Researcher: The target is a DUF1795 domain-containing protein from Pseudomonadota: MQYHIQEATFDLPEGSFIDRSVNVLVFGDPALPFSVVITRDYFDEGGSVEQLLREQVKALSTSGKQFKELEFGTTHLPLNAPAGAPSSGGAHNAAGAYVTYTKQGHPIHQKVVLAEMPGRRALVVTGTYAGLWKEEHVAHWASILHSLRLRA

The starting design is an 80-residue minibinder: GKEEAERFLARVDEEIKRLEKAAGDNFKPEIKKLKSLRRRFKRAADDGDEAEAAKLAEKVNNLAARIMPLIIVMSVPPPN

Computed backbone of the complex, before any changes:
């Protein structure tokens, strides 16, 4: 089976594996950055994007001090649309949440989007900033989500 | 079989140790749930209930695979 990373592809032996890859992108001032973290999760049989995101948010809530869930809902990402094509509406293939919590006296603002992938997998994209998101952070976030496409 | 179940339990126990070290005081309810699923798997395997053991093994694997990424998400960016 061919496996893809940003720099290369290589063949894996036959067999199953759990992909625990993490991508961490850091933008702006290193002392107070906007960070985007990409992680993976897996659906249980019969699971939905809402159920799986609820589990992720619940886990954060047990660890984040002064945790607040401000938004939670489903959405549609144009993962299957051809590059450059206008996005059309479709079934909700993703769920998103907006949460805040305190870490070492700083207010952390996180947005999480969890998108359904082939093979009972989920792709999870998390944006984080220690404060209210600025316009540039909102623009970066939107650009990532709206340009996200499944690899052929 | 019994040997595969024992190897699975040993791997899960090592994973739990790594997760506890990495999480510090975080994600204790999730790690507790992982330990509970591990005990239920062992009981199902000991009882010869292979369908239940397989379901529980999948739940153990999925929960274990979730916790480390969440630790990373909470650690980035670190304040100060």
């Amino acid at each position: 089976m061919q496996y893809h990373i940003q720099e290369a592809t290589f063949d894996l032996p036959e067999g199953s594996f759990i992909d625990r890859s993490v991508n961490v992108l850091v933008f702006g001032d290193p002392a107070l950055p906007f960070s985007v973290v990409i992680t993976r999760d897996y659906f249980d049989e019969g699971g939905s994007v809402e159920q799986l995101l609820r589990e992720q948010v619940k886990a954060l809530s047990t660890s984040g001090k002064q945790f607040k869930e401000l938004e939670f809902g489903t959405t549609h990402l144009p993962l299957n649309a051809p590059a450059g094509a206008p996005s059309s509406g479709g079934a909700h293939n993703a769920a998103g949440a907006y949460v805040t919590y305190t870490k070492q006296g700083h207010p952390i603002h996180q947005k999480v989007v969890l998108a359904e992938m082939p093979g009972r997998r989920a792709l999870v994209v998390t944006g984080t900033y220690a404060g209210l998101w600025k316009e540039e952070h909102v623009a970066h976030w939107a650009s990532i989500l709206h340009s996200l496409r499944l690899r052929a | 079989g019994k040997e595969e179940a024992e190897r699975f339990l040993a791997r899960v126990d090592e994973e739990i140790k790594r997760l506890e070290k990495a999480a510090g005081d975080n994600f204790k309810p999730e790690i507790k749930k992982l330990k509970s699923l591990r005990r239920r798997f062992k009981r199902a395997a000991d009882d010869g209930d292979e369908a239940e053991a397989a379901k529980l093994a999948e739940k153990v694997n999925n929960l274990a695979a979730r916790i480390m990424p969440l630790i990373i998400v909470m650690s980035v960016p670190p304040p100060n």

Where do they meet?

Modeller: The binder's third helix and tail lie across target strands bearing Val37, Asp41 and Tyr101. Alongside, binder Phe27 meets a target helix at Ala59 and Ser63. All structures and binding effects here are a model's predictions, plausible but unmeasured. Each step makes replacements in the parent sequence, the best binder so far.

Researcher: Binder Glu30 touches target Ala59 and hydrogen-bonds to Thr62, while binder Pro79 touches target Gln104. Suppose Glu30Gln and Pro79Ile were present. Would predicted binding be poorer?

Modeller: No, better, and both enter the parent sequence. Gln30 keeps the same contacts without the charge, and Ile79 adds target Lys103. Extra tail packing may help, though neither replacement is isolated.

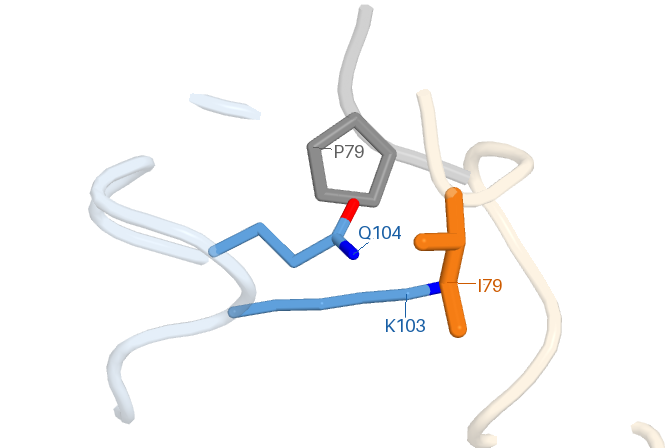
Pro79Ile beside target Lys103 and Gln104, with the old binder laid onto the new pose, the old side chain gray, the new one orange and target residues blue. Throughout, dashed lines are the polar contacts of just the one model drawn; only those that persist from model to model count as bonds in the text.

Researcher: Binder Met74, in the third helix, nestles against target Leu60, Ser63 and Tyr101. Binder Leu19 has no steady contact, and Pro78 grazes target Lys103. How does predicted affinity change with Leu19Lys, Met74Phe and Pro78Val?

Modeller: It falls sharply. No reliable pose emerges, so contacts cannot show which replacement is responsible.

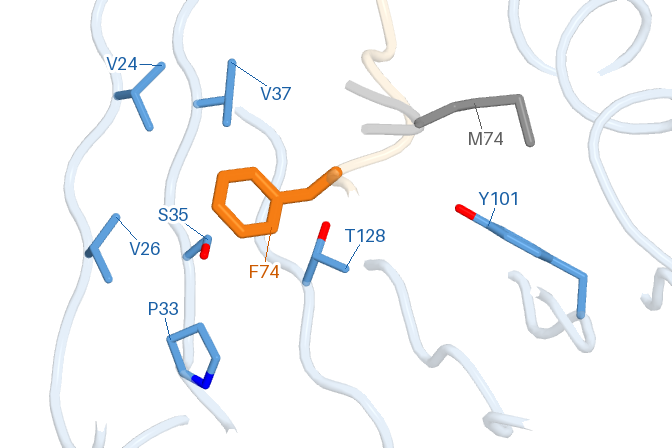
Met74Phe with target Val24, Val37 and Tyr101.

Researcher: In the binder's third helix, Asn61 brushes target Ile18, and Val73 rests on target Val37 and Thr126. Could Asn61Leu and Val73Tyr boost binding?

Modeller: No, they are predicted to reduce it. Leu61 finds no steady partner. Tyr73 adds target Thr39, Gln56 and Leu60, but binder Arg66 loses its salt bridge to target Glu55. The bulky ring may shift how the helix sits.

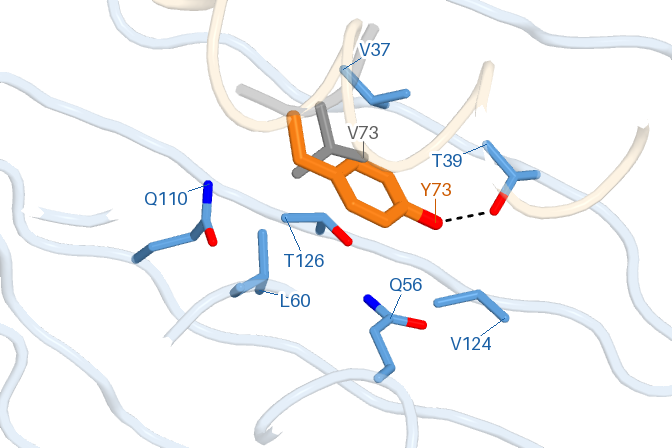
Val73Tyr among target Val37, Thr39, Gln56, Leu60 and Thr126.

Researcher: Binder Met74 and Ser75 both make backbone hydrogen bonds to target Lys103. Would Met74Asn with Ser75Asp make a poorer binder?

Modeller: Yes, a far poorer one in the prediction, with no dependable placement. Short, polar asparagine probably suits the surface around target Leu60 and Tyr101 badly, though the new charge may also matter.

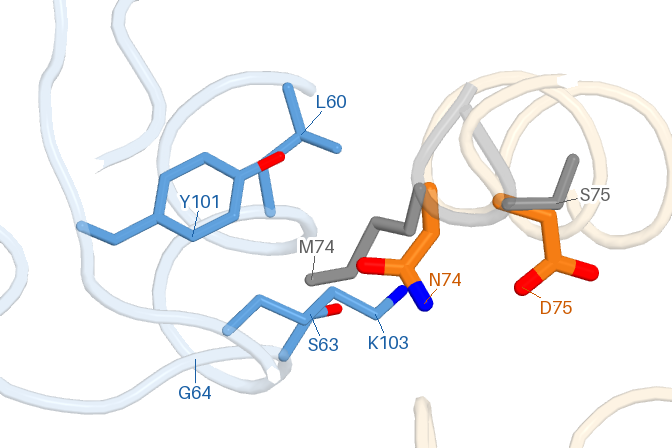
Met74Asn and Ser75Asp near target Leu60, Tyr101 and Lys103.

Researcher: Binder Met74 lies against that surface, and Ile79 against target Lys103 and Gln104. Describe the effect of Met74Phe with Ile79Asp.

Modeller: Predicted affinity holds about steady, and the parent sequence stays. Phe74 keeps methionine's partners and adds packing with target Gly64 and Lys103, while Asp79 retains only Gln104. The ring can apparently fit, so it is unlikely to explain the earlier collapse alone.

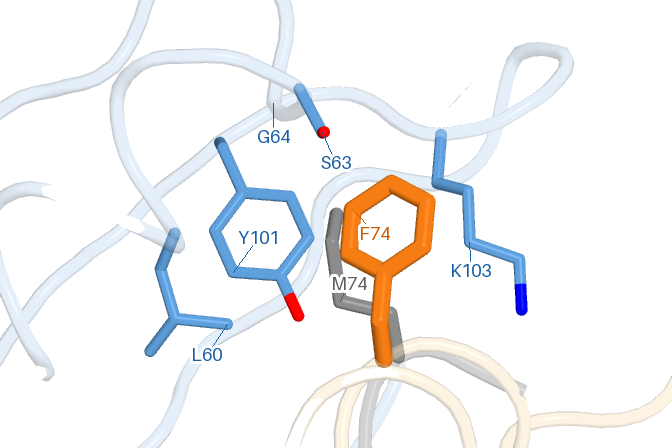
Met74Phe among target Leu60, Ser63, Gly64, Tyr101 and Lys103.

Researcher: Binder Phe27 touches target Ala59, Leu60 and Ser63. Binder Arg66 forms salt bridges with target Asp41 and Glu55, and binder Ile72 covers target Val22. Could Phe27Thr, Arg66Val and Ile72Ala strengthen binding?

Modeller: No, modelled binding drops greatly, and the pose is uncertain. Shrinking two hydrophobic side chains while removing the positive charge probably strips away too much support.

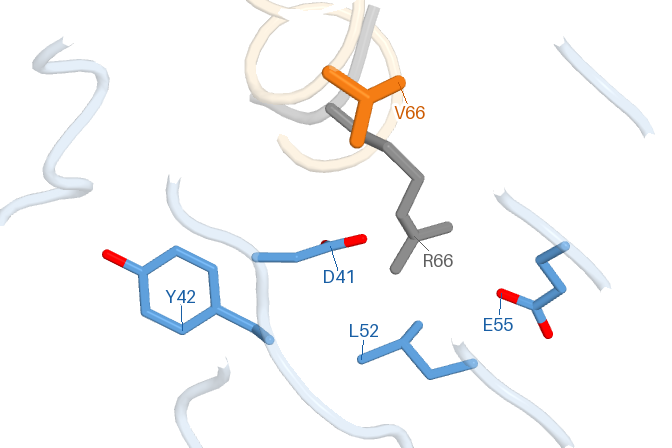
Arg66Val near target Asp41, Tyr42 and Glu55.

Researcher: Binder Pro29 touches target Thr62, while binder Arg66 and Met74 hold their acidic and hydrophobic partners. Suppose Pro29Ser, Arg66Lys and Met74Leu were present. Would binding suffer?

Modeller: Yes, it is predicted to suffer badly, with no convincing pose. Lysine keeps the charge but lacks arginine's forked hydrogen-bonding tip, and leucine is shorter than methionine. Either could matter, as could losing the rigid proline.

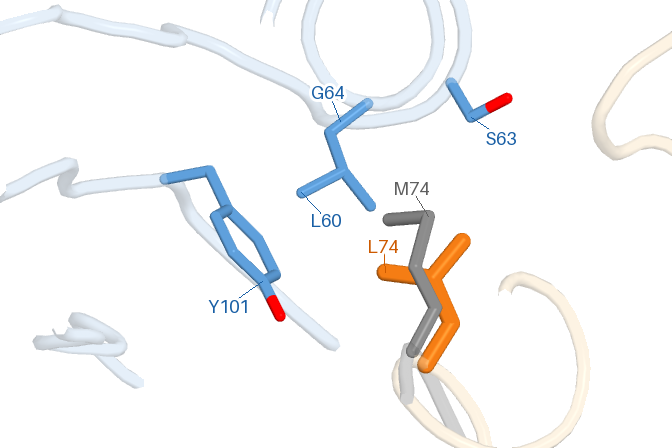
Met74Leu near target Leu60, Ser63 and Tyr101.

Researcher: Binder Asn26 touches target Ser63, binder Leu70 meets target Gln56, and binder Val73 sits on target Val37 and Thr126. What follows from Asn26Ser, Leu70Glu and Val73Gln?

Modeller: Predicted affinity falls steeply, and the binder cannot be placed reliably. Polar groups on this hydrophobic helix face would plausibly shed water without adequate compensation.

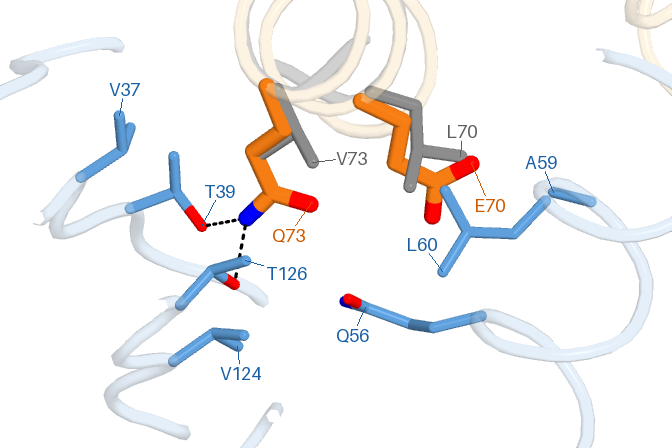
Val73Gln and Leu70Glu near target Val37, Gln56, Leu60 and Thr126.

Researcher: Binder Gln30 hydrogen-bonds to target Thr62, and binder Pro78 skims target Lys103. Could Gln30Ala and Pro78Leu improve binding?

Modeller: No, much weaker binding is expected, without a trustworthy pose. Alanine cannot make a side-chain hydrogen bond, which may contribute, but the leucine's effect cannot be separated.

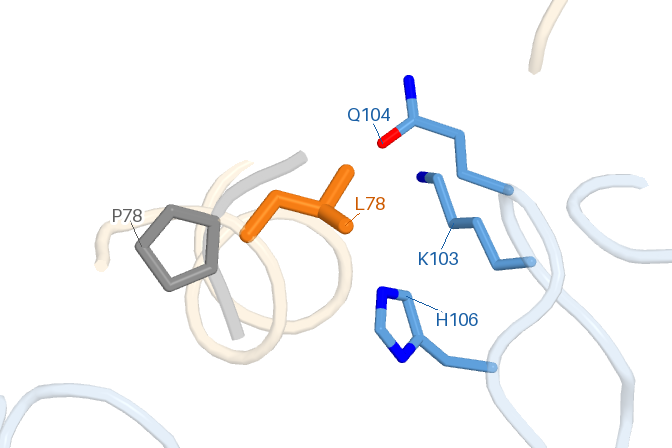
Pro78Leu beside target Lys103, Gln104 and His106.

Researcher: Binder Met74 contacts target Leu60, Ser63 and Tyr101, and the binder's terminal Asn80 just reaches target Gln104. Would Met74Leu with Asn80Gln bind more poorly?

Modeller: Yes, according to the prediction, and its placement is unresolved. Since Asn80 is peripheral, the likelier cause is branched leucine fitting less well than flexible methionine.

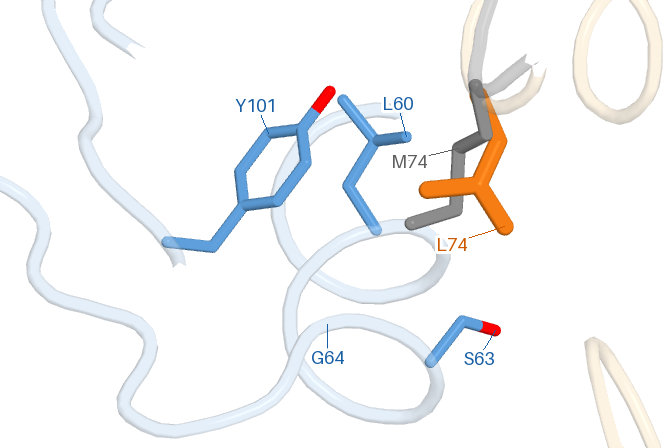
Met74Leu with target Leu60, Ser63, Gly64 and Tyr101.

Researcher: Binder Glu15, in the first helix, forms a salt bridge with target Arg20. Describe the effect of Glu15Asp alongside that same Asn80Gln.

Modeller: Predicted affinity stays about level, and neither is kept. The shorter Asp15 only grazes Arg20, so that bridge seems dispensable. Gln80 brushes target Ala31, and its apparent harmlessness points further toward Met74Leu in the previous step.

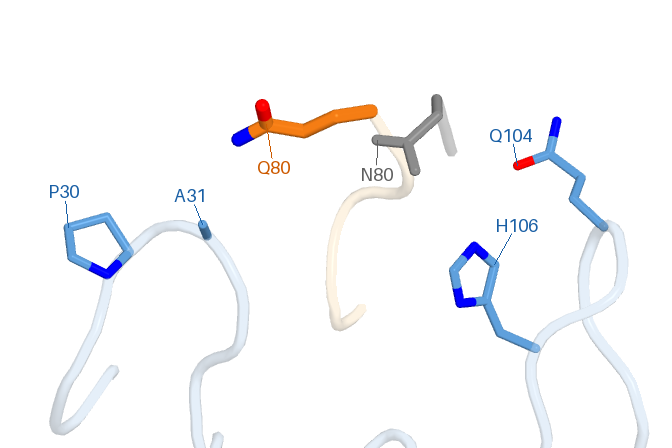
Asn80Gln near target Ala31, Gln104 and His106.

Researcher: Binder Ala65 scarcely reaches target Ile18 and Arg20. In the binder's tail, Pro78 grazes target Lys103, and Ile79 touches target Lys103 and Gln104. Could Ala65Met, Pro78Val and Ile79Pro boost binding?

Modeller: Yes, a boost is predicted, and all three join the parent sequence. Met65 reaches target Ile18 and Tyr42, Val78 lies along target Lys103, Gln104 and His106, and the restored Pro79 meets target Leu32 and His106. Broader nonpolar packing at either site could explain it.

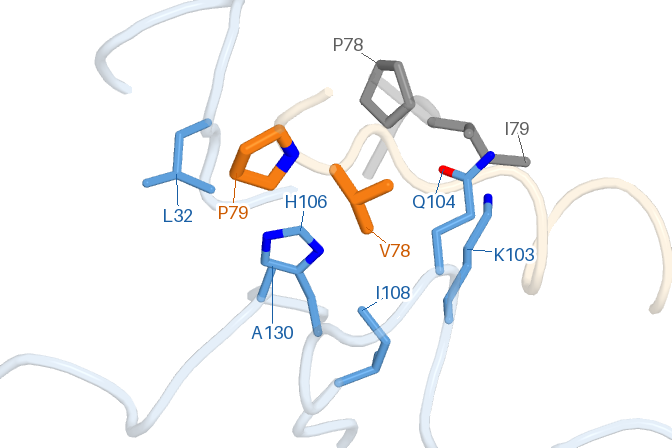
Ile79Pro and Pro78Val near target Leu32, Lys103 and His106, with the old binder laid onto the new pose.

Researcher: Binder Met65 now touches target Ile18 and Tyr42, and binder Met74 still meets target Leu60. Suppose Met65Thr and Met74Phe were present. Would binding be poorer?

Modeller: Yes, computed binding is poorer. Thr65 keeps only Ile18, Phe74 loses Leu60, and binder Val73 loses a backbone hydrogen bond to target Gln110. The ring may fit this parent sequence less comfortably, though threonine could share the blame.

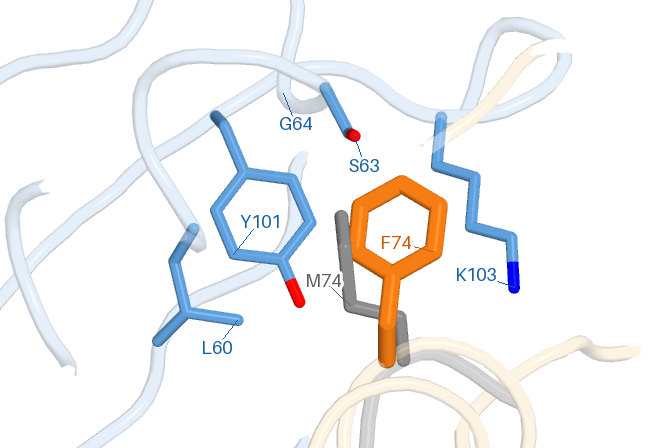
Met74Phe beside target Leu60, Ser63, Gly64 and Tyr101.

Researcher: Binder Met68 has no steady partner, and Pro77 in the tail leans on target Pro33. How does affinity respond to Met68His and Pro77Ala?

Modeller: Predicted affinity falls. His68 meets target Arg20 and Ala77 moves to target Tyr101 and Ile108, but binder Val76 loses its backbone hydrogen bond to target Lys103. Proline's rigidity may help position the tail.

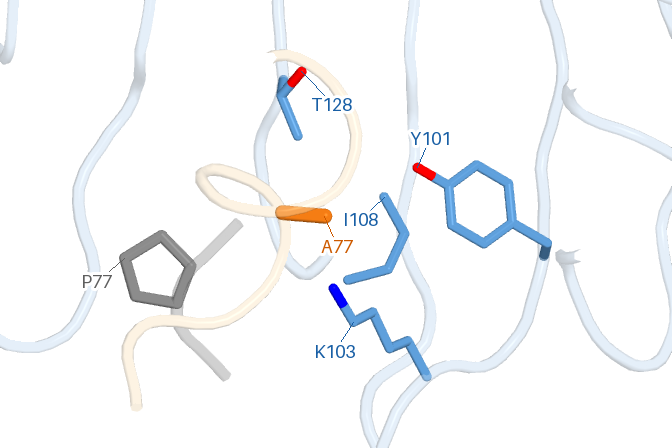
Pro77Ala near target Tyr101 and Ile108, with the old binder laid onto the new pose.

Researcher: Binder Ala51 makes no steady target contact. Could Ala51Lys, paired with the same Pro77Ala, improve binding?

Modeller: No, the pair is expected to reduce it. Lys51 finds no partner, Ala77 shifts as before, and binder Met74 loses target Leu60. Two declines sharing Pro77Ala suggest that the proline matters.

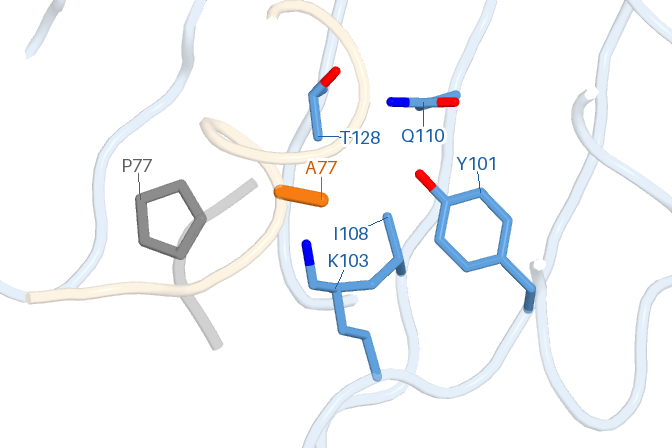
Pro77Ala near target Tyr101, Ile108 and Gln110, with the old binder overlaid on the new pose.

Researcher: In the binder's third helix, Met65 rests on target Ile18 and Tyr42, and Pro69 on target Thr39. Would Met65Thr with Pro69Gly make a poorer binder?

Modeller: No, a far better one is predicted, and this becomes the parent sequence. Thr65 hydrogen-bonds to target Arg20 and touches Tyr42, while Gly69 hardly reaches Thr39. Binder Asn61 gains a backbone hydrogen bond to Arg20, and binder Glu58 a salt bridge to target Arg120. Removing a proline may let the helix settle differently. Met65Thr also appears in a losing step, so its value may depend on its neighbours.

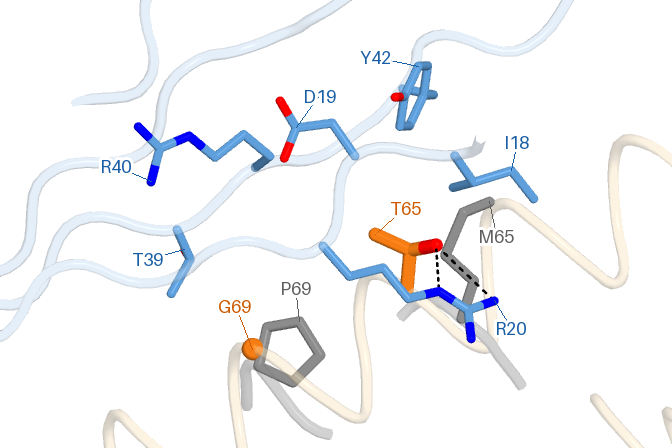
Met65Thr and Pro69Gly near target Ile18, Arg20, Thr39 and Tyr42.

Researcher: Binder Arg66 pairs with target Asp41 and touches Glu55. Binder Val76 contacts target Ser35 and Thr128, with a backbone hydrogen bond to Lys103. Describe the effect of Arg66Asn and Val76Tyr.

Modeller: Predicted affinity falls a long way. Asn66 offers Asp41 a hydrogen bond in place of the salt bridge, and Tyr76 moves to target Val24 and Val37. Lost charge pairing and a displaced tail are both plausible causes.

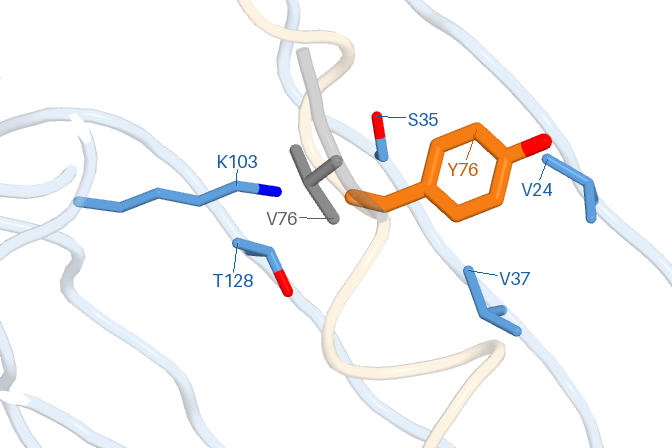
Val76Tyr among target Val24, Ser35, Val37 and Thr128.

Researcher: Binder Phe27 lies on target Ala59 and Ser63, and binder Gln30 touches Ala59 while hydrogen-bonding to target Thr62. Could Phe27Ile and Gln30Ile boost binding?

Modeller: No, predicted binding is much reduced. Ile27 merely skims Ser63, and Ile30 skims Ala59. Hydrophobicity alone seems a poor substitute for the ring's reach and the amide's hydrogen bond.

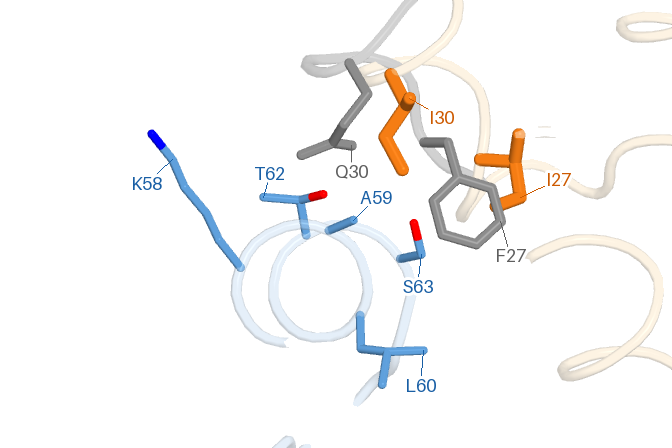
Phe27Ile and Gln30Ile near target Ala59, Thr62 and Ser63.

Researcher: Which design comes out best overall?

Modeller: The one differing from the start by Glu30Gln, Ala65Thr, Pro69Gly and Pro78Val. It is predicted to bind far better than the start, with a confidently modelled interface: GKEEAERFLARVDEEIKRLEKAAGDNFKPQIKKLKSLRRRFKRAADDGDEAEAAKLAEKVNNLATRIMGLIIVMSVPVPN

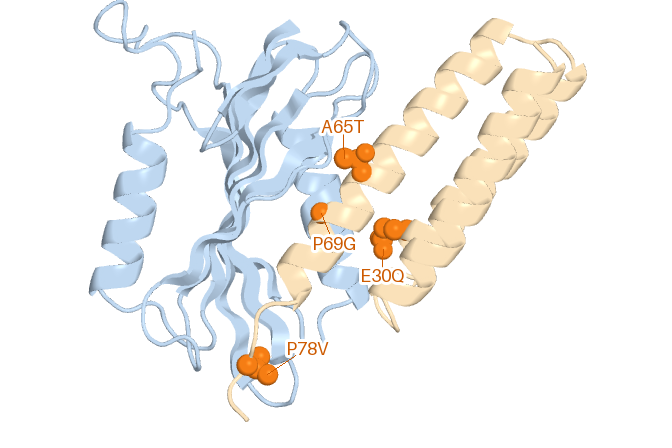
The whole final complex, with the target pale blue, the binder pale orange and side chains that differ from the start as orange spheres.

Researcher: What does this target want from a binder?

Modeller: The predictions favor a hydrophobic helix face, with binder Leu70, Ile72, Val73 and Met74 covering target Val22, Val37, Leu60 and Tyr101. Compact valine suits position 73 and flexible methionine suits 74, where phenylalanine at best breaks even. Nearby, they favor binder Arg66 pairing with target Asp41, and hydrogen-bonding Thr65 facing target Arg20, in combination with Gly69 in the binder.

On one flank, the binder's aromatic Phe27 and polar Gln30 hold the target helix. On the other, they favor a nonpolar tail of Val76, Pro77, Val78 and Pro79 running past target Lys103 and His106.

They disfavor polar residues on the hydrophobic face, tyrosine at binder position 73 or 76, leucine at 74, and giving up Phe27, Arg66, Pro77 or the hydrogen bond at 30. Because every step combines replacements, each of these preferences remains an inference.